The target is a NUDIX domain-containing protein from a Caldilineaceae bacterium: MNEPEMTTWDGKTVSRTEPHGASIIVYRQNDKVIELLILHRAHADEPNGDWAWTPPSGARYPGEEPADCARRELWEETGLRLDIRYIPRAVQSWYLYAAQAAPHDEIVLDGEHDQYAWAPVAEAVRRCRPAPVSDGIQTVVDALGL

The starting binder is an antibody Fv, numbered sequentially along each chain: VH: DVQLQESGPSLVKPSQTLSLTCSVTGDSLSSRIISWIRKFPGNRLEYMGYVASEGTTNYNPSLKSRISITRDTSKNQYYLDLNSVTTEDTATYYCANNKLAYWGQGTLVTVSA VL: DIVLTQSPATLSVTPGNSVSLSCRASQSVDFFLHWYQQKSHESPRLLIKYAKILESGIPSRFSGSGSGTDFTLSINSVETEDFGMYFCQQPGTNNYTFGGGTKLEIK

Modelled complex:
């Protein structure tokens, strides 16, 4: 049985079967504040517009397990190799994972991102648009009690 | 499409500094982090290090005392300096993107008296 | 550093036959293991990424398998254009390392 494919703007073959990708909500505890990792896309049309700031995320290759996709994208976009936890929800087109980073973990951005921030939860939710992105963040925050 | 091209001298004397340039053209997204790799006679590959657009570097520990990787963002050029070379530094030198998916053509540098 | 040991050092094969090349890591690299081909006078070419994901443009006769410490690159029905060097590579936290290579040559 062949898995259907589609191609990204940069020529990557990706899965058309669900989930199409994954997001990884990376958190750390800095003193008494929970901070979330958010990344800025290098070529965002508007610097703080829709899709400009998001958690680490990316599309799934055909035949790739969703958890493998999450760990791969996390490493590609941030250089981090963390244990991940699946956060179930009703939406099946895009999976959510959580991962905890240490305060000293270094971020090495890929070429598709030009900035990153460790932001408090409320700020991360406010800065990451549109609603599907911020709803995903809030889902993980709620599930973990952050 | 991104293209990478190495340039610099093909012959360097022992104890001198080997200096190479990687010129990058095309899609700038995949050129934000540039790595240097070398291939010795006998087909051994060695990762040398990278520089990111914001200036962060990471060097192979075996080279850290002699290597410097820098960039000029206005020219989209990346530079490798390797100090105090010996004949053991004779190799083909490549620049590549951080995923090592796009490589330059390579330039042979011979270190000889 | 993580040492990648490739075997055999040289593999002779008649075109049309299938082969497998081995890469063993000194400690687990999970699925973070890539395969490259390098022909004479060419730059390395990425074939397989993350142990088993075929790079765009690479013929489907190439496949990868394995995880942890033991990895295999398979070439089904070797073609004359496949002869050359094959390297495995792992992207480590501090240092990317390459295997010593396997030379695939005509029998």
């Amino acid at each position: 049985m062949n898995e259907p494919e589609m191609t990204t703007w940069d020529g990557k073959t990706v899965s058309r079967t669900e989930p199409h990708g994954a997001s990884i909500i990376v958190y750390r505890q800095n003193d008494k504040v929970i901070e979330l990792l958010i990344l800025h896309r290098a070529h965002a049309d508007e610097p703080n517009g829709d899709w400009a700031w998001t958690p680490p995320s990316g599309a799934r290759y055909p035949g790739e397990e969703p958890a493998d996709c999450a760990r791969r994208e996390l490493w590609e976009e941030t250089g981090l190799r963390l244990d991940i936890r699946y956060i179930p929800r009703a939406v099946q087109s895009w999976y959510l994972y959580a991962a905890q980073a240490a305060p000293h973990d270094e971020i090495v951005l890929d070429g598709e991102h030009d900035q990153y921030a460790w932001a408090p939860v409320a700020e991360a939710v406010r800065r990451c648009r549109p609603a599907p992105v911020s709803d995903g963040i809030q889902t993980v925050v709620d599930a973990l009690g952050l | 499409d991104v293209q990478l091209q190495e340039s610099g001298p093909s012959l360097v004397k022992p104890s001198q500094t080997l200096s190479l340039t990687c010129s990058v053209t095309g899609d700038s997204l995949s050129s934000r982090i540039i790595s240097w790799i070398r291939k010795f006679p006998g087909n051994r590959l060695e990762y040398m290090g990278y520089v990111a657009s914001e200036g962060t570097t990471n060097y192979n520990p075996s080279l850290k005392s002699r290597i410097s990787i820098t960039r000029d963002t206005s020219k989209n050029q990346y530079y490798l300096d390797l100090n105090s070379v010996t004949t053991e530094d004779t190799a083909t030198y490549y620049c590549a993107n951080n995923k090592l998916a796009y490589w330059g053509q390579g330039t042979l540098v011979t270190v000889s008296a | 550093d993580i040492v990648l040991t490739q075997s055999p050092a040289t593999l002779s094969v008649t075109p049309g036959n299938s082969v497998s090349l081995s890469c063993r890591a000194s400690q687990s690299v999970d699925f973070f293991l890539h395969w490259y081909q390098q022909k004479s006078h060419e730059s390395p070419r990425l074939l397989i990424k993350y142990a088993k994901i075929l790079e765009s443009g690479i013929p489907s006769r190439f496949s990868g398998s394995g995880s942890g410490t033991d990895f295999t690159l398979s070439i089904n029905s070797v073609e004359t254009e496949d002869f050359g060097m094959y390297f495995c590579q792992q992207p480590g936290t501090n240092n990317y390392t390459f295997g010593g290579g396997t030379k695939l040559e005509i029998k």

All structures and binding outcomes here are computed predictions, not measurements.

The first candidate carries heavy-chain Asn98→Arg + Lys99→Arg. In the starting design, Asn98 only grazes target Asp110, and Lys99 sits near the like charge of target Lys12. With these substitutions, the binder's predicted grip tightens. Arg98 hydrogen-bonds to the backbone of target Trp75 and Glu76, while Arg99 rests against both residues and forms salt bridges with target Glu76 and Asp110. The long, positively charged side chains probably suit this acidic patch, though neither can be credited separately. This candidate becomes the parent, the design on which further substitutions are made.

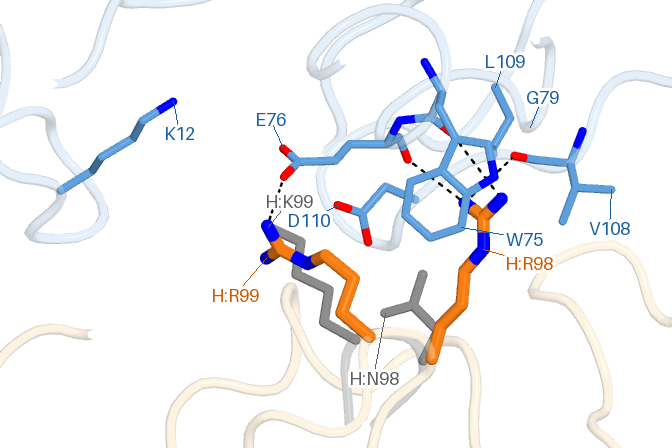
Heavy-chain Asn98→Arg + Lys99→Arg near target Lys12, Trp75, Glu76 and Asp110, with old side chains in gray, new ones in orange and target residues in blue. These views use one predicted model apiece and draw its polar contacts as dashes; the text counts only contacts that most of the models share.

Light-chain Tyr50→Phe + Ile53→Val changes CDR-L2. Tyr50 lies against target Arg72, Trp75 and Glu76 and hydrogen-bonds to Glu76, while Ile53 touches target Tyr61 and Glu64. Here the pair sharply lowers predicted binding, and the parent stays. Phe50 keeps the packing but lacks the hydrogen bond, and Val53 reaches only Tyr61. Light-chain Lys49 also loses target Tyr61, and heavy-chain Arg32 loses target Gly111. The missing hydroxyl is a plausible cause, but the shorter side chain at position 53 may share the blame.

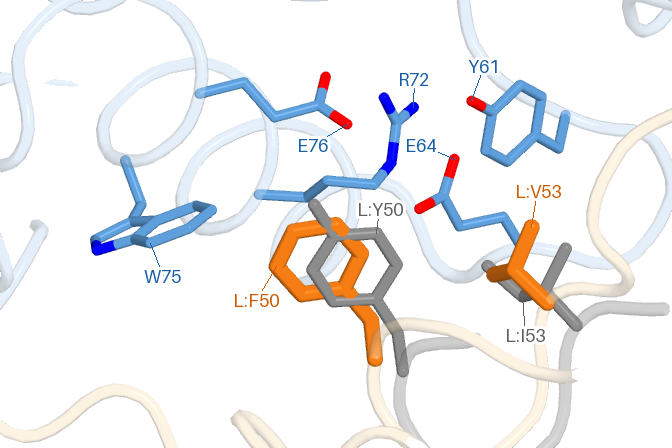
Light-chain Tyr50→Phe + Ile53→Val with target Tyr61, Glu64, Arg72, Trp75 and Glu76.

The next candidate combines heavy-chain Arg99→Asn + light-chain Phe32→Asp. Arg99 makes the salt bridges to target Glu76 and Asp110, and Phe32, in CDR-L1, rests on target Trp75 and Arg81. As long as both substitutions are included, the binder is expected to fall far short of the parent, so neither is kept. The model cannot place this binder reliably, leaving its contacts unknown. Giving up charge pairing and an aromatic surface together may remove too much support.

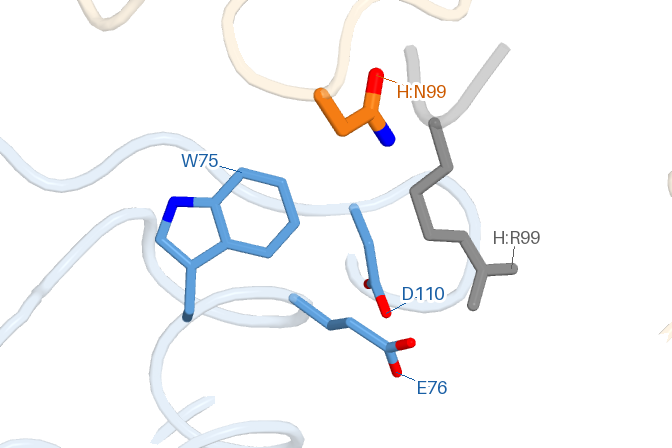
Heavy-chain Arg99→Asn with target Trp75, Glu76 and Asp110.

Light-chain Phe31→Asp replaces a CDR-L1 ring that lies across the target's helical residues Asp68, Arg71 and Arg72. The modelled grip is thereby greatly loosened, and the parent is retained. Asp31 touches only Asp68, bringing negative charges together. Light-chain Asp30 loses its salt bridge to target Arg71, which light-chain Phe32 now contacts. Charge repulsion, compounded by reduced packing, is the likely cause.

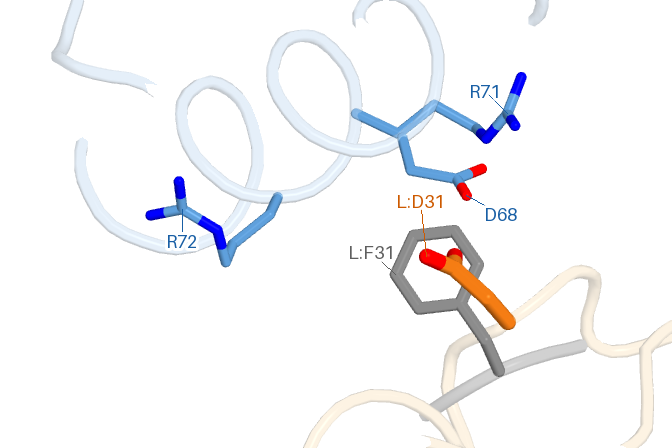
Light-chain Phe31→Asp with target Asp68, Arg71 and Arg72.

In CDR-L3, light-chain Pro91→Asp replaces a residue that leans on target Trp75 and makes a backbone hydrogen bond with target Arg81. Here the substitution raises predicted binding. Asp91 keeps both contacts, and its neighbours join in: light-chain Gly92 and Thr93 gain backbone hydrogen bonds to Arg81, and light-chain Asn94 hydrogen-bonds to it as well. Removing proline's rigid ring may let the loop settle around the arginine, and the added negative charge may also help. Asp91 is carried into the new parent.

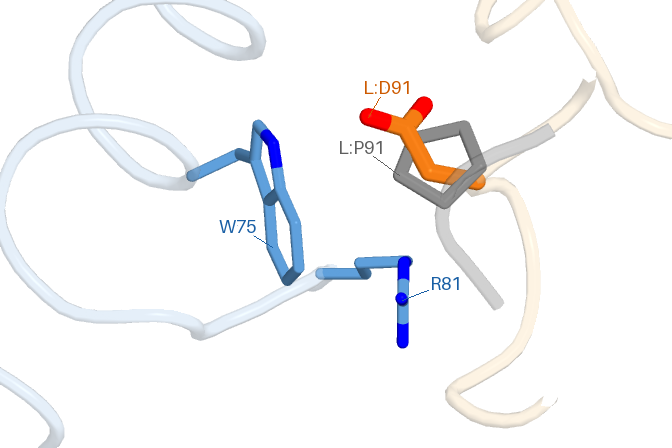
Light-chain Pro91→Asp with target Trp75 and Arg81.

Light-chain Phe31→Gln returns to the ring covering target Asp68, Arg71 and Arg72. With glutamine included, the binder is predicted to track the parent closely, and the substitution is not adopted. Gln31 touches Asp68 and Arg71 and hydrogen-bonds to the Asp68 backbone, while heavy-chain Arg98 gains contact with target Trp75. Against that, the light chain loses the Asp30 salt bridge, along with packing by Phe32 on target Arg81 and by Lys49 on target Tyr61. Gains and losses appear to cancel, suggesting that position 31 does not need an aromatic ring.

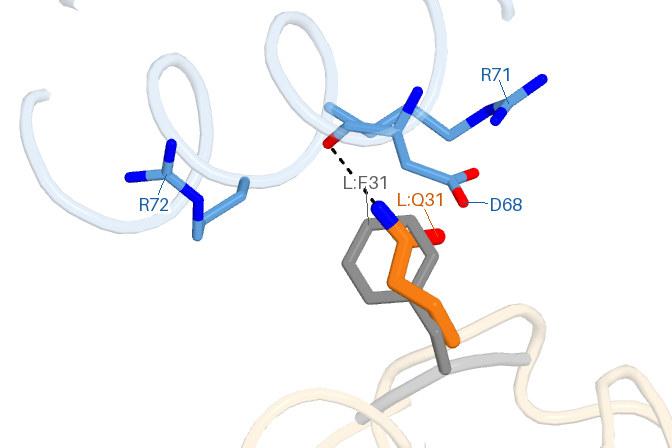
Light-chain Phe31→Gln with target Asp68, Arg71 and Arg72.

The binder is next altered by light-chain Gly92→Tyr, at a residue whose backbone hydrogen-bonds to target Arg81. Its computed grip loosens, so glycine stays. Tyr92 preserves that bond, but light-chain Thr93 and Asn94 lose theirs, and heavy-chain Arg32 parts from target Gly111. New contacts elsewhere, including heavy-chain Ile33 against target Val108 and light-chain Lys52 with the backbone of target Gly63, do not compensate. Glycine probably permits a loop shape around Arg81 that a bulky residue disturbs.

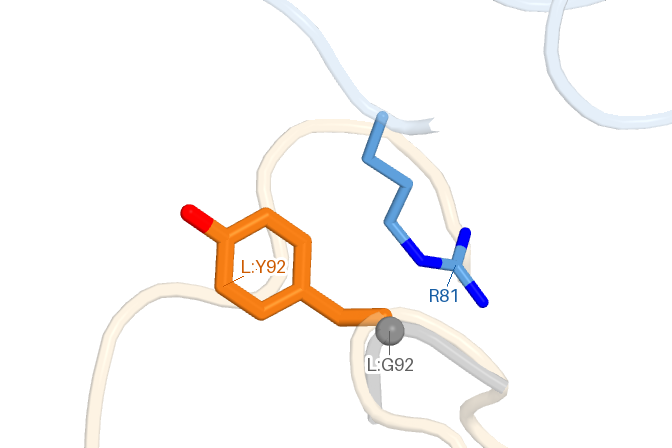
Light-chain Gly92→Tyr with target Arg81.

Heavy-chain Ile33→Val + light-chain Phe31→Ile makes two hydrophobic side chains smaller. Ile33, in CDR-H1, only brushes target Val108 and Leu109, while Phe31 spans target Asp68, Arg71 and Arg72. Here the pair improves predicted binding, and both substitutions enter the parent. Val33 remains at the margin of the same residues. Ile31 sits against Asp68 and Arg72, and light-chain Asp30 now packs against Arg71. A compact, branched side chain may fit the helix better and leave its neighbour room, but the effects of the two substitutions cannot be separated.

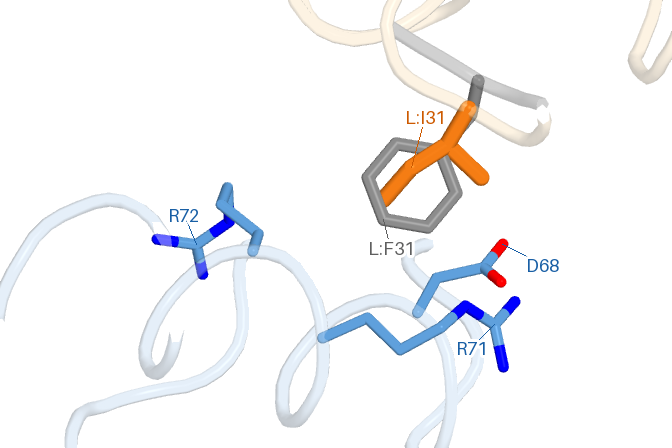
Light-chain Phe31→Ile with target Asp68, Arg71 and Arg72.

Heavy-chain Leu29→Asn changes a CDR-H1 residue that touches the target's loop residues His43 and Gly111. With this substitution in place, the binder is expected to perform about as well as the parent, which keeps leucine. Asn29 gives up His43 but stays against Gly111 and hydrogen-bonds to its backbone. This looks like an even exchange of nonpolar contact for polar contact.

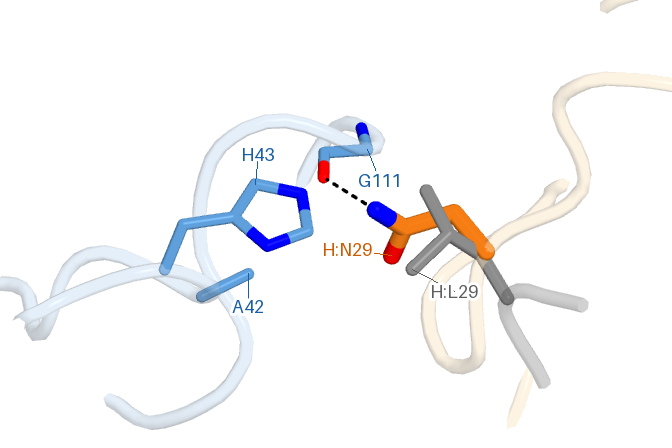
Heavy-chain Leu29→Asn with target Ala42, His43 and Gly111.

Another candidate alters two charged residues, with heavy-chain Arg98→Lys + light-chain Asp30→Phe. Arg98 hydrogen-bonds to the backbone of target Trp75 and Glu76, and Asp30 lies against target Arg71 in a salt bridge. The binder's predicted hold weakens, and the parent stands. Lys98 touches Trp75 without those hydrogen bonds, and Phe30 finds no lasting contact. Lysine preserves the charge but lacks arginine's broad array of hydrogen-bond donors, which may explain the decline, although a cost from Phe30 cannot be excluded.

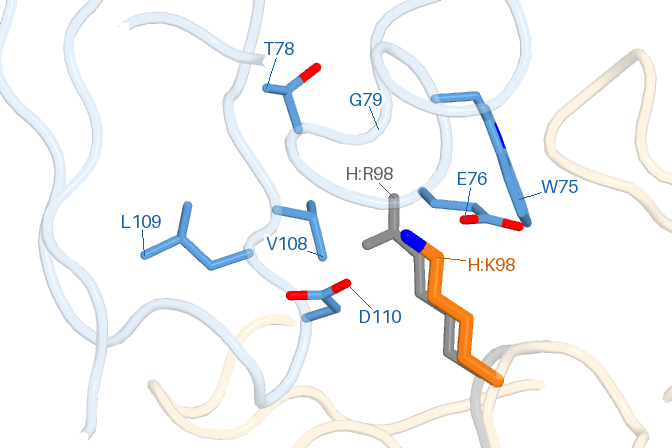
Heavy-chain Arg98→Lys with target Trp75, Glu76, Asp110 and nearby residues.

Light-chain Thr93→Asp puts an acid at a CDR-L3 position that meets target Arg81 through a backbone hydrogen bond. Here the substitution keeps modelled binding about steady and is not carried forward. Asp93 makes the same bond and forms no salt bridge. The side chain probably matters little because the main chain supplies the contact.

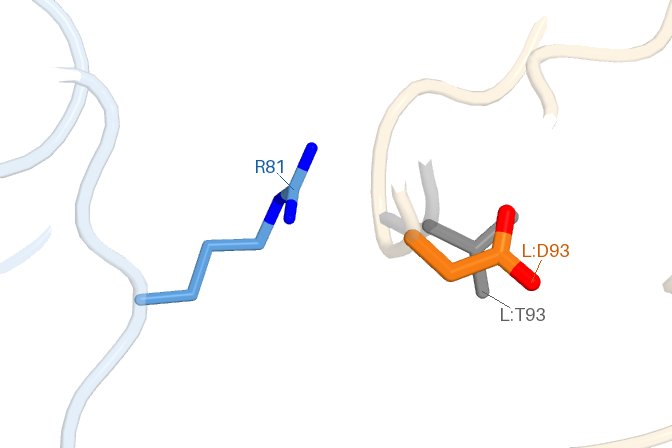
Light-chain Thr93→Asp with target Arg81.

Light-chain Phe32→Val + Asp91→Trp removes an aromatic side chain from one loop and adds one to another. In the parent, both positions touch target Trp75, and both engage target Arg81, Phe32 by packing and Asp91 through a backbone hydrogen bond. As long as this pair is present, the binder is predicted to underperform the parent by a wide margin, and it is set aside. No dependable bound arrangement emerges, so contacts cannot explain the result. Valine may be too small to cover Trp75, or the new tryptophan may crowd the loop beside Arg81.

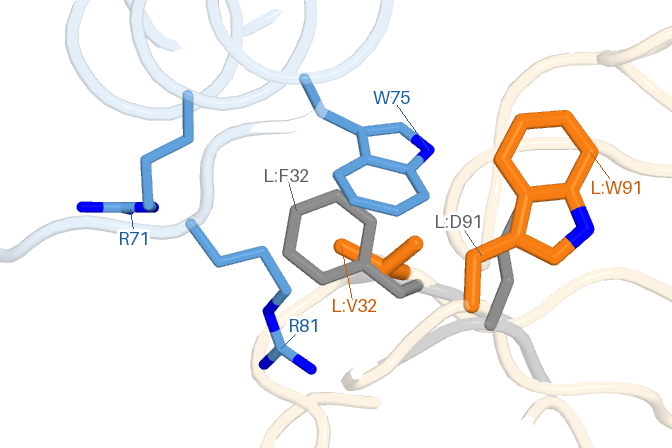
Light-chain Phe32→Val + Asp91→Trp with target Arg71, Trp75 and Arg81.

Light-chain Asp30→Thr removes the charge from the residue that rests on target Arg71 and pairs with it. The computed grip stays much as it was, and the parent is unchanged. Thr30 has no persistent target contact, but heavy-chain Arg32 gains a hydrogen bond to the backbone of target Asp110, and heavy-chain Arg98 settles against target Trp75. Either the salt bridge contributes little or these gains offset its loss.

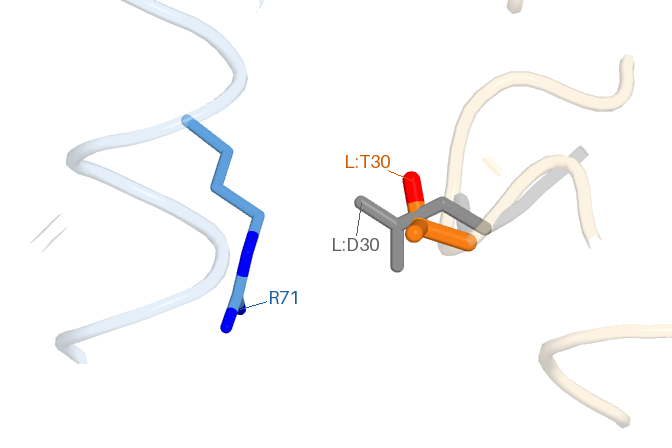
Light-chain Asp30→Thr with target Arg71.

Heavy-chain Ser31→Gly + light-chain Tyr50→Leu changes CDR-H1 and CDR-L2. Ser31 makes no consistent contact, whereas Tyr50 lies against target Arg72, Trp75 and Glu76 and hydrogen-bonds to Glu76. Here the pair greatly lowers predicted binding and is dropped. Leu50 keeps Arg72 and Trp75 but loses Glu76 entirely. Light-chain Ile31 shifts from target Asp68 and Arg72 to Arg71, where light-chain Asp30 loses its packing, and added contacts from heavy-chain Val33 and Arg99 do not make up the difference. Both replacements of Tyr50 remove the Glu76 hydrogen bond and accompany large predicted losses, which implicates the hydroxyl, though neither is tested alone.

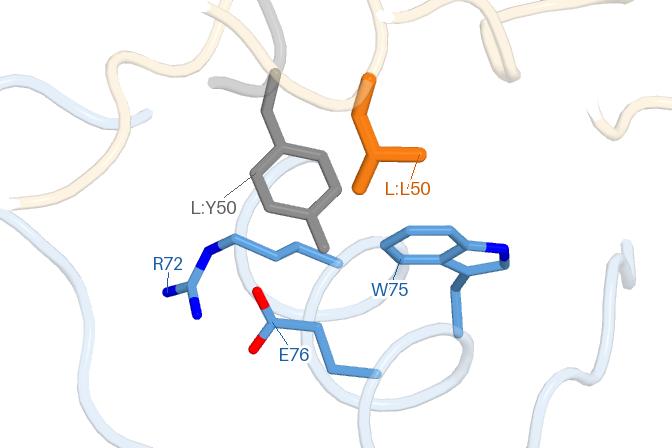
Light-chain Tyr50→Leu with target Arg72, Trp75 and Glu76.

The best design overall carries heavy-chain Ile33→Val + Asn98→Arg + Lys99→Arg and light-chain Phe31→Ile + Pro91→Asp. It is predicted to bind far better than the starting design, and its interface is modelled with confidence.

Its sequence is: VH: DVQLQESGPSLVKPSQTLSLTCSVTGDSLSSRVISWIRKFPGNRLEYMGYVASEGTTNYNPSLKSRISITRDTSKNQYYLDLNSVTTEDTATYYCANRRLAYWGQGTLVTVSA VL: DIVLTQSPATLSVTPGNSVSLSCRASQSVDIFLHWYQQKSHESPRLLIKYAKILESGIPSRFSGSGSGTDFTLSINSVETEDFGMYFCQQDGTNNYTFGGGTKLEIK

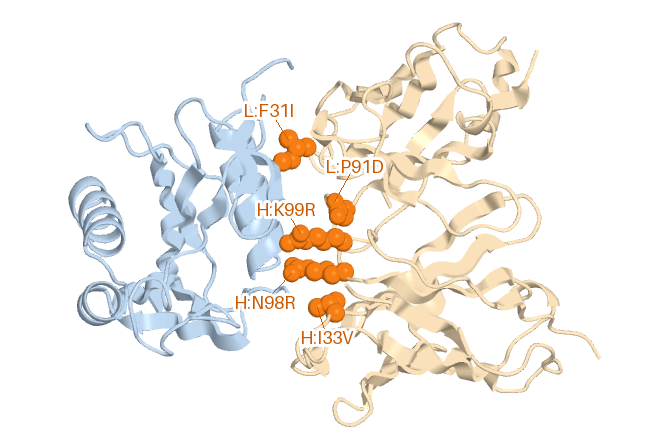
The whole final complex, with the target in pale blue, the binder in pale orange and side chains that differ from the start as orange spheres.

The predictions favor a binder that surrounds target Trp75 and Glu76 with aromatic packing and hydrogen-bond donors. On the heavy chain, that means arginine at 98 to reach the target backbone and at 99 to pair with target Glu76 and Asp110. On the light chain, it means tyrosine at 50 for both its ring and its hydroxyl, and phenylalanine at 32 against target Trp75 and Arg81. These preferences all come from paired substitutions, so their individual weights are uncertain. Single substitutions support light-chain Asp91 and Gly92, which appear to let CDR-L3 gather around target Arg81. Light-chain position 31 suits an uncharged side chain, isoleucine in the best design, while light-chain Lys49 and Ile53 cover target Tyr61.

The models leave some freedom at heavy-chain 29 and light-chain 30 and 93, which accept asparagine, threonine and aspartate respectively. They disfavor an acid at light-chain 31 beside target Asp68, a bulky residue at light-chain 92, and combinations that strip out the CDR-H3 arginines or replace light-chain Phe32 or Tyr50.